# Fitting a minibinder to a CheW-like domain

How can a small helical protein cover oily side chains scattered over helices, strands and loops while accommodating the charged groups beside them? That is the problem posed by this site on a CheW-like domain-containing protein from Syntrophotalea acetylenica. All structures and binding changes described here are computed predictions, not measurements.

Target: MNQTLLLTSGSSLFGLAVKDVAEVLDPRPVYPVPRAPSWVLGAVGRHDRVLPVIDLACLHGTRQGEKGQIVVLDGGRLSLAVTVVHGLTQRGFGMPGALHLPWVVEMFICSRGLAGLIDPGALTDFLKQSLLATRCFFGDSLAAWEGR

Starting binder (93 residues): DKKEAKKIAKKLAKAIAKELQKAMGADEFLELLAKGGKDFKKEFQKLAEKNKKRLEKLFDPDEEELFEYFFLKGNISSDDVYQLFFVYFLLDD

The predicted pose of the binder on its target:
């Protein structure tokens, strides 16, 4: 069974395998994260935890800052801001990705059209690569500590 | 050294997440971070002092100066805390 959560980000359709979704949140305050990459919408609270919220639309080059719904990925460490969550659908046989996105691993047809299947592992790797070239995030404060 | 810096960053991130963020609650802590500046420093120091005994347990005896410098004296910015949370959530799997 290929049960899939269907969602829209910007004008594009995407899916997440239901096993990769921990929760879909209603809209709530998203707090800005200073000096974060543009693809970070901010942070939210969930079950006494602070989670980063990734602006999915920003990652595929459309509008930024869309404030629809938040999808928490399995493991509860990362969340995606999307325009709207449509619900569950059955996914047929997939095809190689066509959106030229490293975190979309196949395309599939559903009742609403053609959608890209998000691979959470590929997405995490993509985001980690953008952070790995960064110096220590704590650099200014650590330098001051070492200089004391 | 990058390895030592990462160790310090991870230790600070854990202490903040487990003892300060949890004690204040997620939404209220995020509101504190959003304030920034002198308001953040003042409130962060208050929060750390209020939870001092629990925080101290996370630091070894030879780390007392580290604990005092960052938590009691508040030599950490809201920007630093946001970035430490990215390290804790994204890289510390």
């Amino acid at each position: 069974m290929n049960q899939t959560l269907l969602l829209t980000s910007g004008s594009s359709l995407f899916g997440l395998a239901v096993k990769d979704v921990a929760e879909v949140l209603d809209p709530r305050p998203v707090y800005p994260v200073p000096r974060a990459p543009s693809w970070v919408l901010g942070a939210v609270g969930r079950h006494d935890r602070v989670l980063p919220v990734i602006d999915l639309a920003c990652l595929h080059g459309t509008r930024q800052g869309e404030k629809g719904q938040i999808v928490v990925l399995d493991g509860g460490r990362l969340s995606l801001a999307v325009t709207v969550v449509h619900g569950l659908t059955q996914r047929g046989f997939g095809m190689p990705g066509a959106l030229h996105l490293p975190w979309v691993v196949e395309m599939f047809i559903c009742s609403r059209g053609l959608a890209g299947l998000i691979d959470p592992g590929a997405l995490t790797d993509f985001l980690k690569q953008s952070l790995l070239a960064t110096r220590c995030f704590f650099g200014d404060s650590l330098a001051a500590w070492e200089g004391r | 050294d990058k390895k030592e810096a990462k160790k310090i960053a991870k230790k600070l991130a854990k202490a903040i997440a487990k003892e300060l963020q949890k004690a204040m609650g997620a939404d209220e802590f995020l509101e504190l971070l959003a304030k920034g500046g002198k308001d953040f420093k003042k409130e962060f120091q208050k929060l750390a002092e209020k939870n001092k005994k629990r925080l101290e347990k996370l630091f070894d005896p030879d780390e007392e100066e580290l604990f005092e410098y960052f938590f009691l004296k508040g030599n950490i910015s809201s920007d630093d805390v946001y970035q430490l949370f990215f390290v804790y959530f994204l890289l510390d799997d």

Each variant mutates the incumbent, the best binder so far, and is compared with it.

## Variant 1

Q: Binder Gln21 hydrogen-bonds to target Asp48's backbone and touches Val50; binder Leu91 grazes target Lys128. How would binding shift with Q21E+L91H?

A: It would likely weaken, and the incumbent stays. No reliable complex emerges. Glutamate cannot donate a hydrogen bond and may repel Asp48, though the histidine could also be responsible.

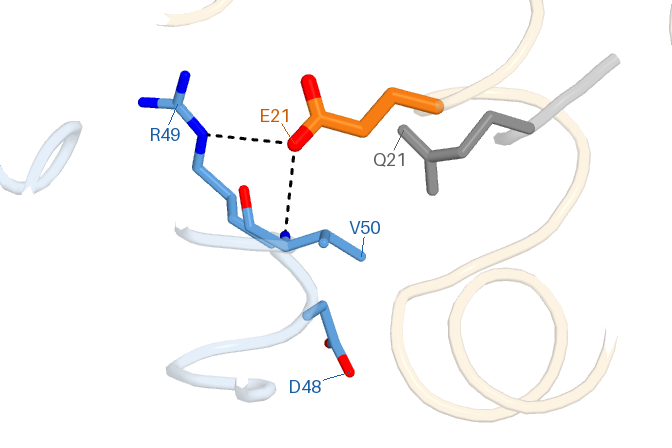
Q21E near target Asp48, Arg49 and Val50, with the old side chain gray, the new one orange and target residues blue. The close-ups each come from a single predicted structure, whose polar contacts are dashed; some don't hold up in repeat predictions, and the text doesn't count them.

## Variant 2

Q: Binder Leu30 nestles among target Tyr31, Ala43, Val44 and Val50; binder Leu66 meets target Trp145. Does L30R+L66I damage binding?

A: It does; predicted binding suffers and the pair is dropped. The binder's placement becomes uncertain. Burying arginine's charge in a hydrophobic patch is a plausible cause.

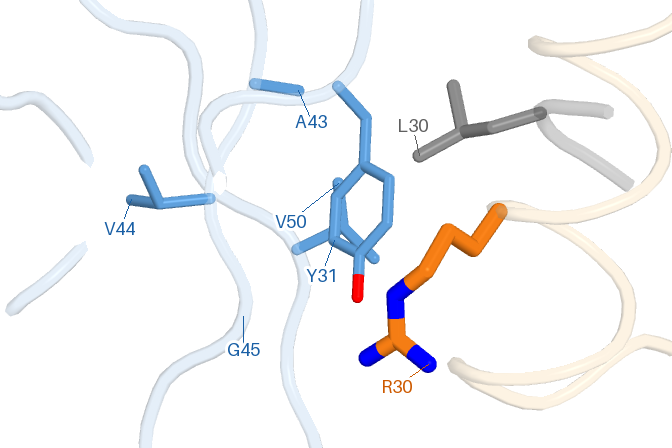
L30R beside target Tyr31, Ala43, Val44 and Val50.

## Variant 3

Q: Binder Ala26 sits against target Asp48, and binder Leu84 against target Phe138. Should we expect A26F+L84V to improve the binder?

A: No, expect a decline; the incumbent remains. Without a trustworthy structure, we can only infer that phenylalanine crowds Asp48 or that the shorter valine covers Phe138 poorly.

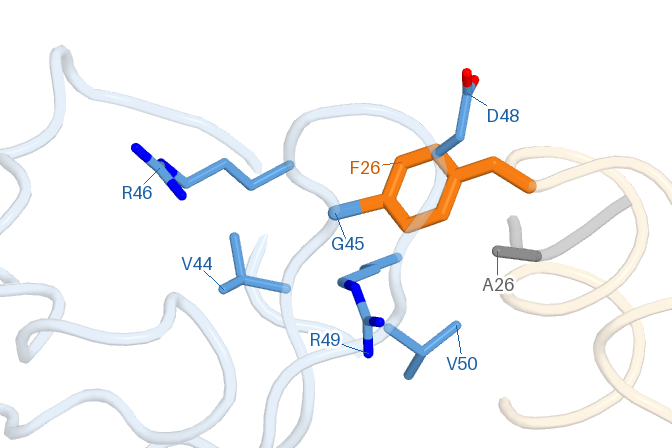
A26F near target Gly45, Asp48 and Val50.

## Variant 4

Q: Binder Gln21 contacts target Asp48 and Val50; binder Asp79 touches target Pro34 and forms a salt bridge with Arg35. What would Q21Y+D79I do to binding?

A: It would probably weaken, so neither mutation is kept. The modelled arrangement is unreliable. Isoleucine cannot form the salt bridge, and tyrosine may fit glutamine's space badly.

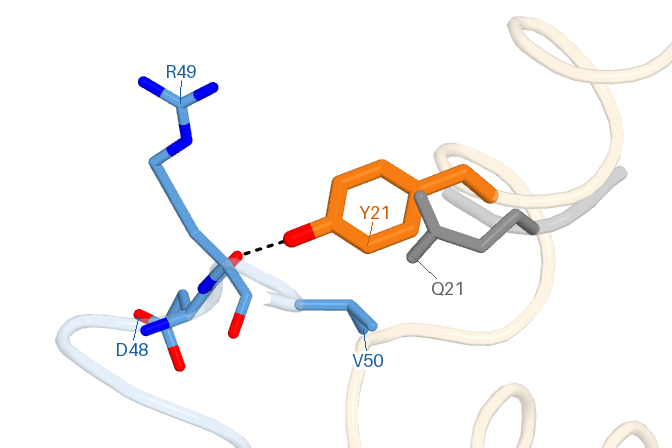
Q21Y beside target Asp48, Arg49 and Val50.

## Variant 5

Q: Binder Ile8 touches target Leu142, and binder Ala26 touches target Asp48. Does I8L+A26G harm binding?

A: It doesn't; predicted binding is about level, and the incumbent stands. Leucine keeps the Leu142 contact, while glycine skims the target from Gly45 to Val50. Both changes are conservative, which may explain the tolerance.

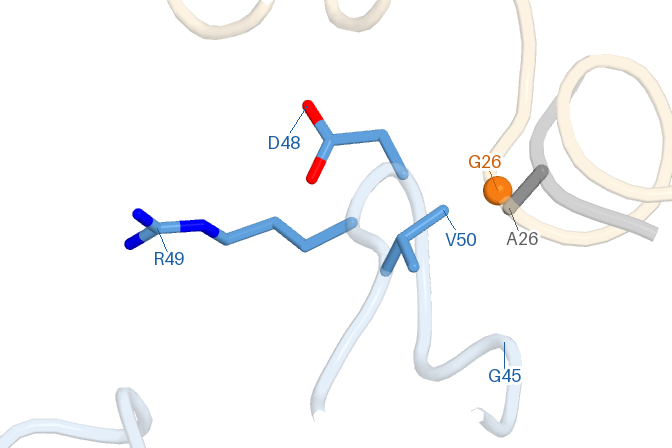
A26G near target Gly45, Asp48, Arg49 and Val50.

## Variant 6

Q: Binder Ala26 meets target Asp48. Binder Asp80 and Leu84 flank target Phe138, with Asp80 hydrogen-bonding to target Ser141. Should A26L+D80H+L84K help?

A: No, a decline is expected and the set is discarded. No dependable binding mode appears. Bulk at 26, a disturbed hydrogen bond at 80 or charge against Phe138 could each contribute.

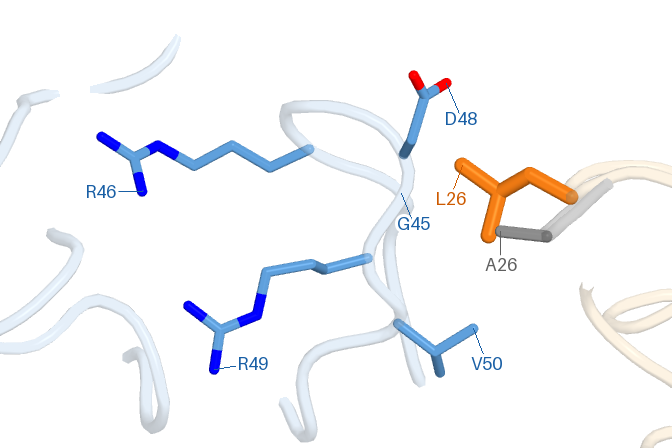
A26L near target Gly45, Asp48 and Val50.

## Variant 7

Q: Binder Ala34 brushes target Tyr31; binder Phe86 rests on target Val33, Ala36, Val40 and Pro52. How would binding respond to A34S+F86L?

A: It would probably strengthen, making this the new incumbent. Serine meets target Pro32, while leucine only skims the loop from Val33 to Ala36. Binder Gly36 gains a backbone hydrogen bond to target Arg35, and binder Lys2 reaches target Leu142 and Glu146. Removing the ring may let the binder settle differently, but neither mutation is tested alone.

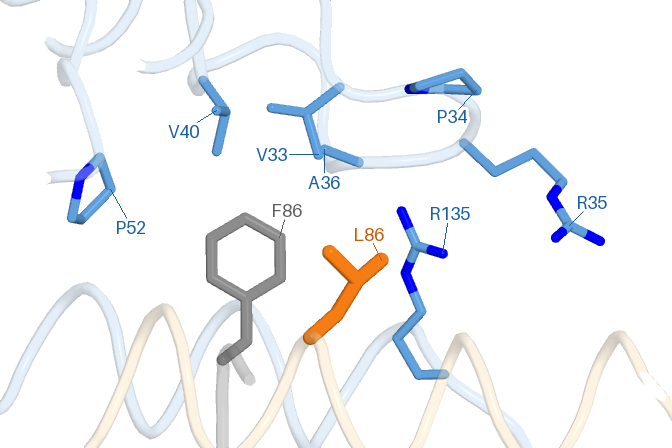
F86L among target Val33, Ala36, Val40 and Pro52.

## Variant 8

Q: Binder Phe29 lies on target Val50, and binder Glu31 lightly touches target Tyr31. Does F29W+E31Q damage binding?

A: It does; predicted binding suffers badly and the incumbent stays. Both contacts persist, but the binder shifts: its Leu30 loses target Ala43, and its Lys2 loses target Leu142 and Glu146. The larger tryptophan may force that movement.

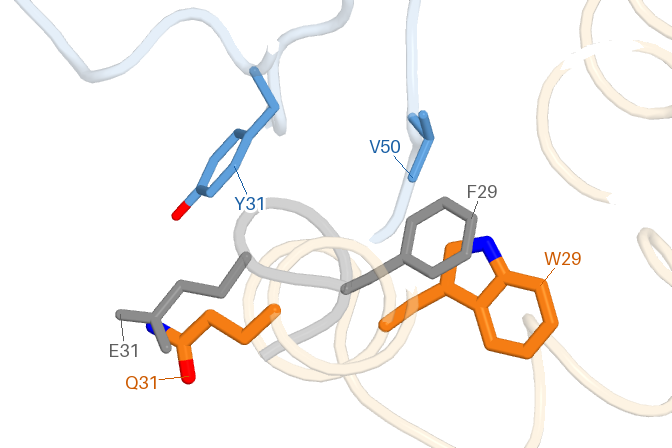
F29W+E31Q beside target Val50 and Tyr31.

## Variant 9

Q: Binder Phe70 contacts target Phe138, Ser141 and Trp145; binder Asp92 forms a salt bridge with target Arg77. Should we expect improvement from F70R+D92Y?

A: No, expect a steep decline; both are rejected. The complex cannot be modelled convincingly. Arginine probably suits the aromatic patch poorly, and tyrosine gives up the charge pairing.

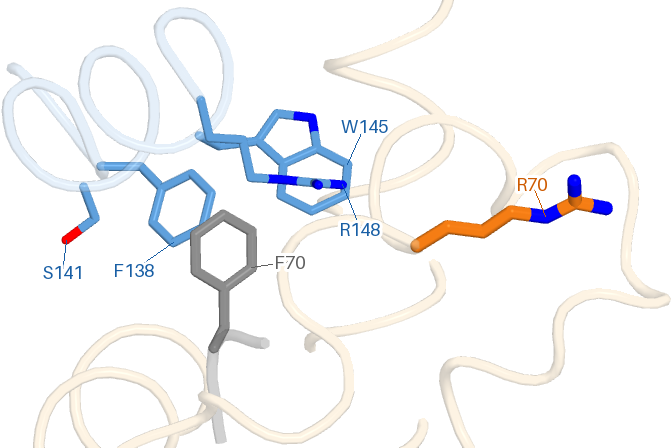
F70R, laid onto the earlier design's pose, near target Phe138, Ser141 and Trp145.

## Variant 10

Q: Binder Asp80 hydrogen-bonds to target Ser141's side chain and the backbones of Phe138 and Ser141. Binder Tyr82 bonds to target Pro34's backbone and touches Arg35. How would D80N+Y82F shift binding?

A: It would likely weaken, leaving the incumbent in place. The binder moves, asparagine loses the backbone bonds while keeping the Ser141 side-chain bond, and phenylalanine meets target Val33 instead. Aspartate may be the better acceptor here, though the lost hydroxyl could also matter.

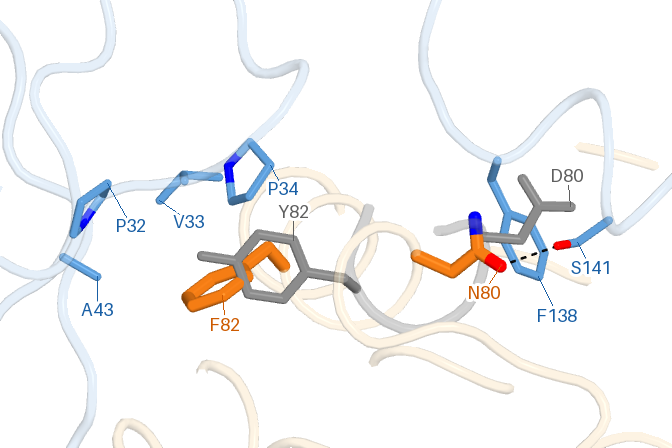
D80N+Y82F, with the old binder laid onto the new pose, near target Val33, Pro34, Phe138 and Ser141.

## Variant 11

Q: Binder Lys6 grazes target Phe137, Phe138 and Leu142; binder Phe89 covers target Ala43, Val50, Leu51 and Pro52. Does K6I+F89L harm binding?

A: It doesn't; predicted binding improves, and this becomes the incumbent. Isoleucine settles against Leu142, while leucine trades Ala43 for target Val33. Binder Asp27 and Glu31 gain contact with target Tyr31. Aliphatic side chains seem to suit both oily surfaces, although their contributions cannot be separated.

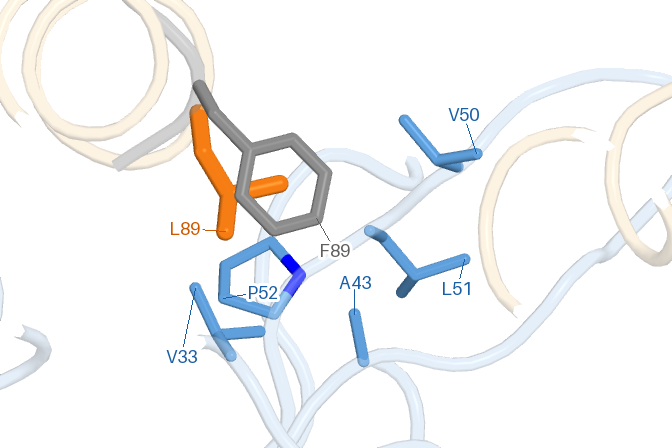
F89L among target Val33, Ala43, Val50, Leu51 and Pro52.

## Variant 12

Q: Binder Leu89 touches target Val33 and Val50 through Pro52; binder Asp93 forms salt bridges with target Arg77 and Lys128. Should L89F+D93L improve the binder?

A: No, expect weaker binding; the incumbent holds. Phenylalanine recovers its earlier contacts, but binder Gln21 loses target Val50. Binder Leu93 exchanges the salt bridges for contact with target Leu78, Thr124 and Leu127. The result fits a preference for leucine at 89, for charge at 93, or both.

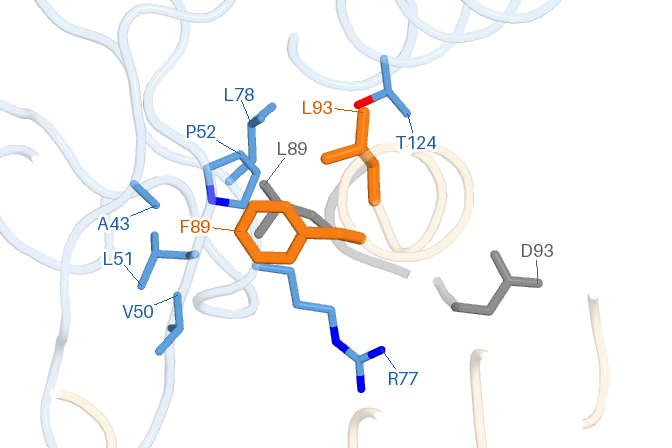
L89F+D93L near target Val50, Pro52, Arg77 and Leu78.

## Variant 13

Q: Binder Ala17 and Lys52 make no lasting target contact; binder Tyr69 lies against target Trp145 and Arg148. How would binding change with A17F+K52A+Y69F?

A: It would probably strengthen, and all three pass into the new incumbent. Binder Phe69 adds target Ala144, and binder Lys2 forms a salt bridge with target Glu146. Losing the hydroxyl may allow a closer fit. Positions 17 and 52 stay off the interface but could act through the fold.

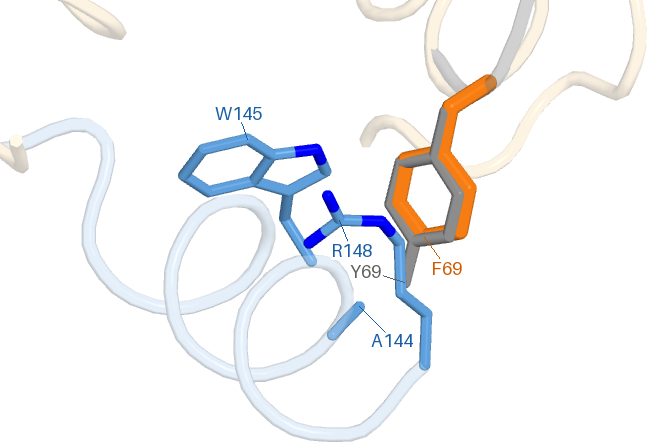
Y69F beside target Ala144, Trp145 and Arg148.

## Variant 14

Q: Binder Lys2 pairs with target Glu146; binder Leu91 rests on target Lys128, Leu131 and Leu132. Does K2R+L91I damage binding?

A: It doesn't; predicted binding is stable, and the incumbent is retained. Arginine keeps the salt bridge and touches target Leu142, while isoleucine keeps leucine's partners. Preserving charge and hydrophobicity apparently suffices.

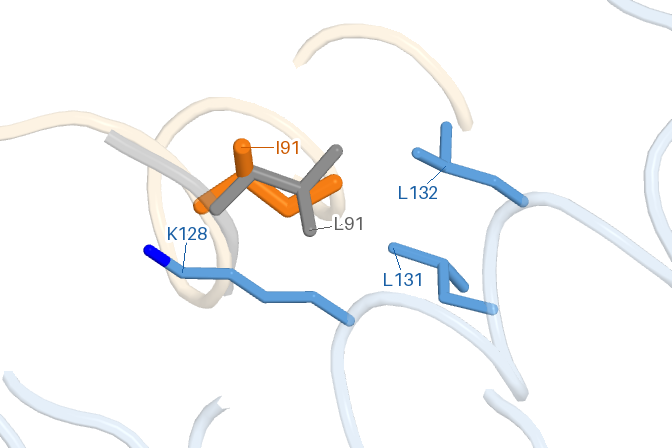
L91I beside target Lys128, Leu131 and Leu132.

## Variant 15

Q: Binder Ser77 hydrogen-bonds through its backbone to target Ser141; binder Tyr82 leans on target Pro34 and Arg35. Should we expect S77H+Y82E to help?

A: No, expect no meaningful change; the incumbent stays. Histidine keeps the backbone bond and glutamate keeps tyrosine's neighbours, suggesting that neither contact demands the original side chain.

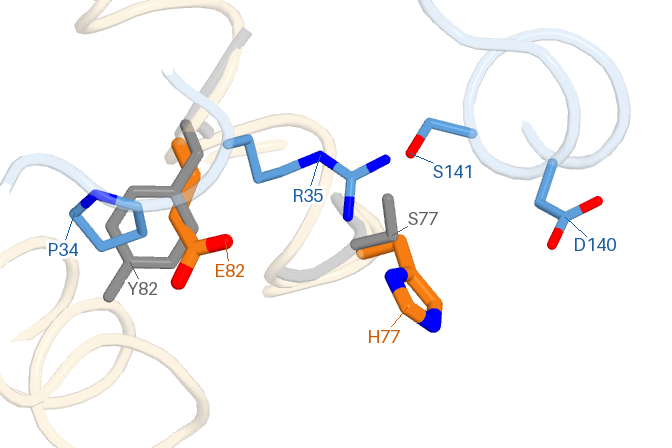
Y82E+S77H near target Pro34, Arg35, Asp140 and Ser141.

## What the target asks of a binder

The best design is variant 13, carrying K6I+A17F+A34S+K52A+Y69F+F86L+F89L, and it is predicted to bind far better than the start.

Final binder: DKKEAIKIAKKLAKAIFKELQKAMGADEFLELLSKGGKDFKKEFQKLAEKNAKRLEKLFDPDEEELFEFFFLKGNISSDDVYQLFLVYLLLDD

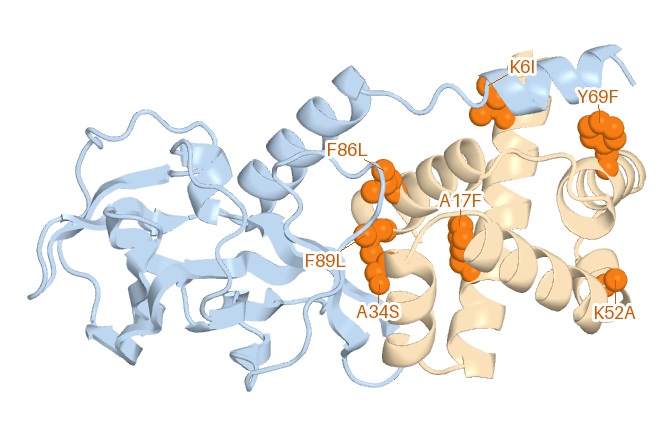
The final complex, with the target pale blue, the binder pale orange and side chains that differ from the start as orange spheres.

The predictions favor hydrophobic cover over two regions. On the target's Phe138, Leu142 and Trp145 surface, that means aliphatic binder residues at 6, 66 and 84 and phenylalanines at 69 and 70. Around target Val33, Val50 and Pro52, it means Phe29 and leucines at 30, 86 and 89. Leucine or isoleucine at binder position 91 covers target Leu131 and Leu132.

Favored polar partners are binder Asp80 for target Ser141, Asp79 for target Arg35, a positive residue at 2 for target Glu146, and acidic residues at the binder's tail. The predictions argue for keeping binder Gln21 and avoiding bulk at 26, tryptophan at 29, and positive charge at 30, 70 or 84. Because every variant combines mutations, each single-position preference remains an inference.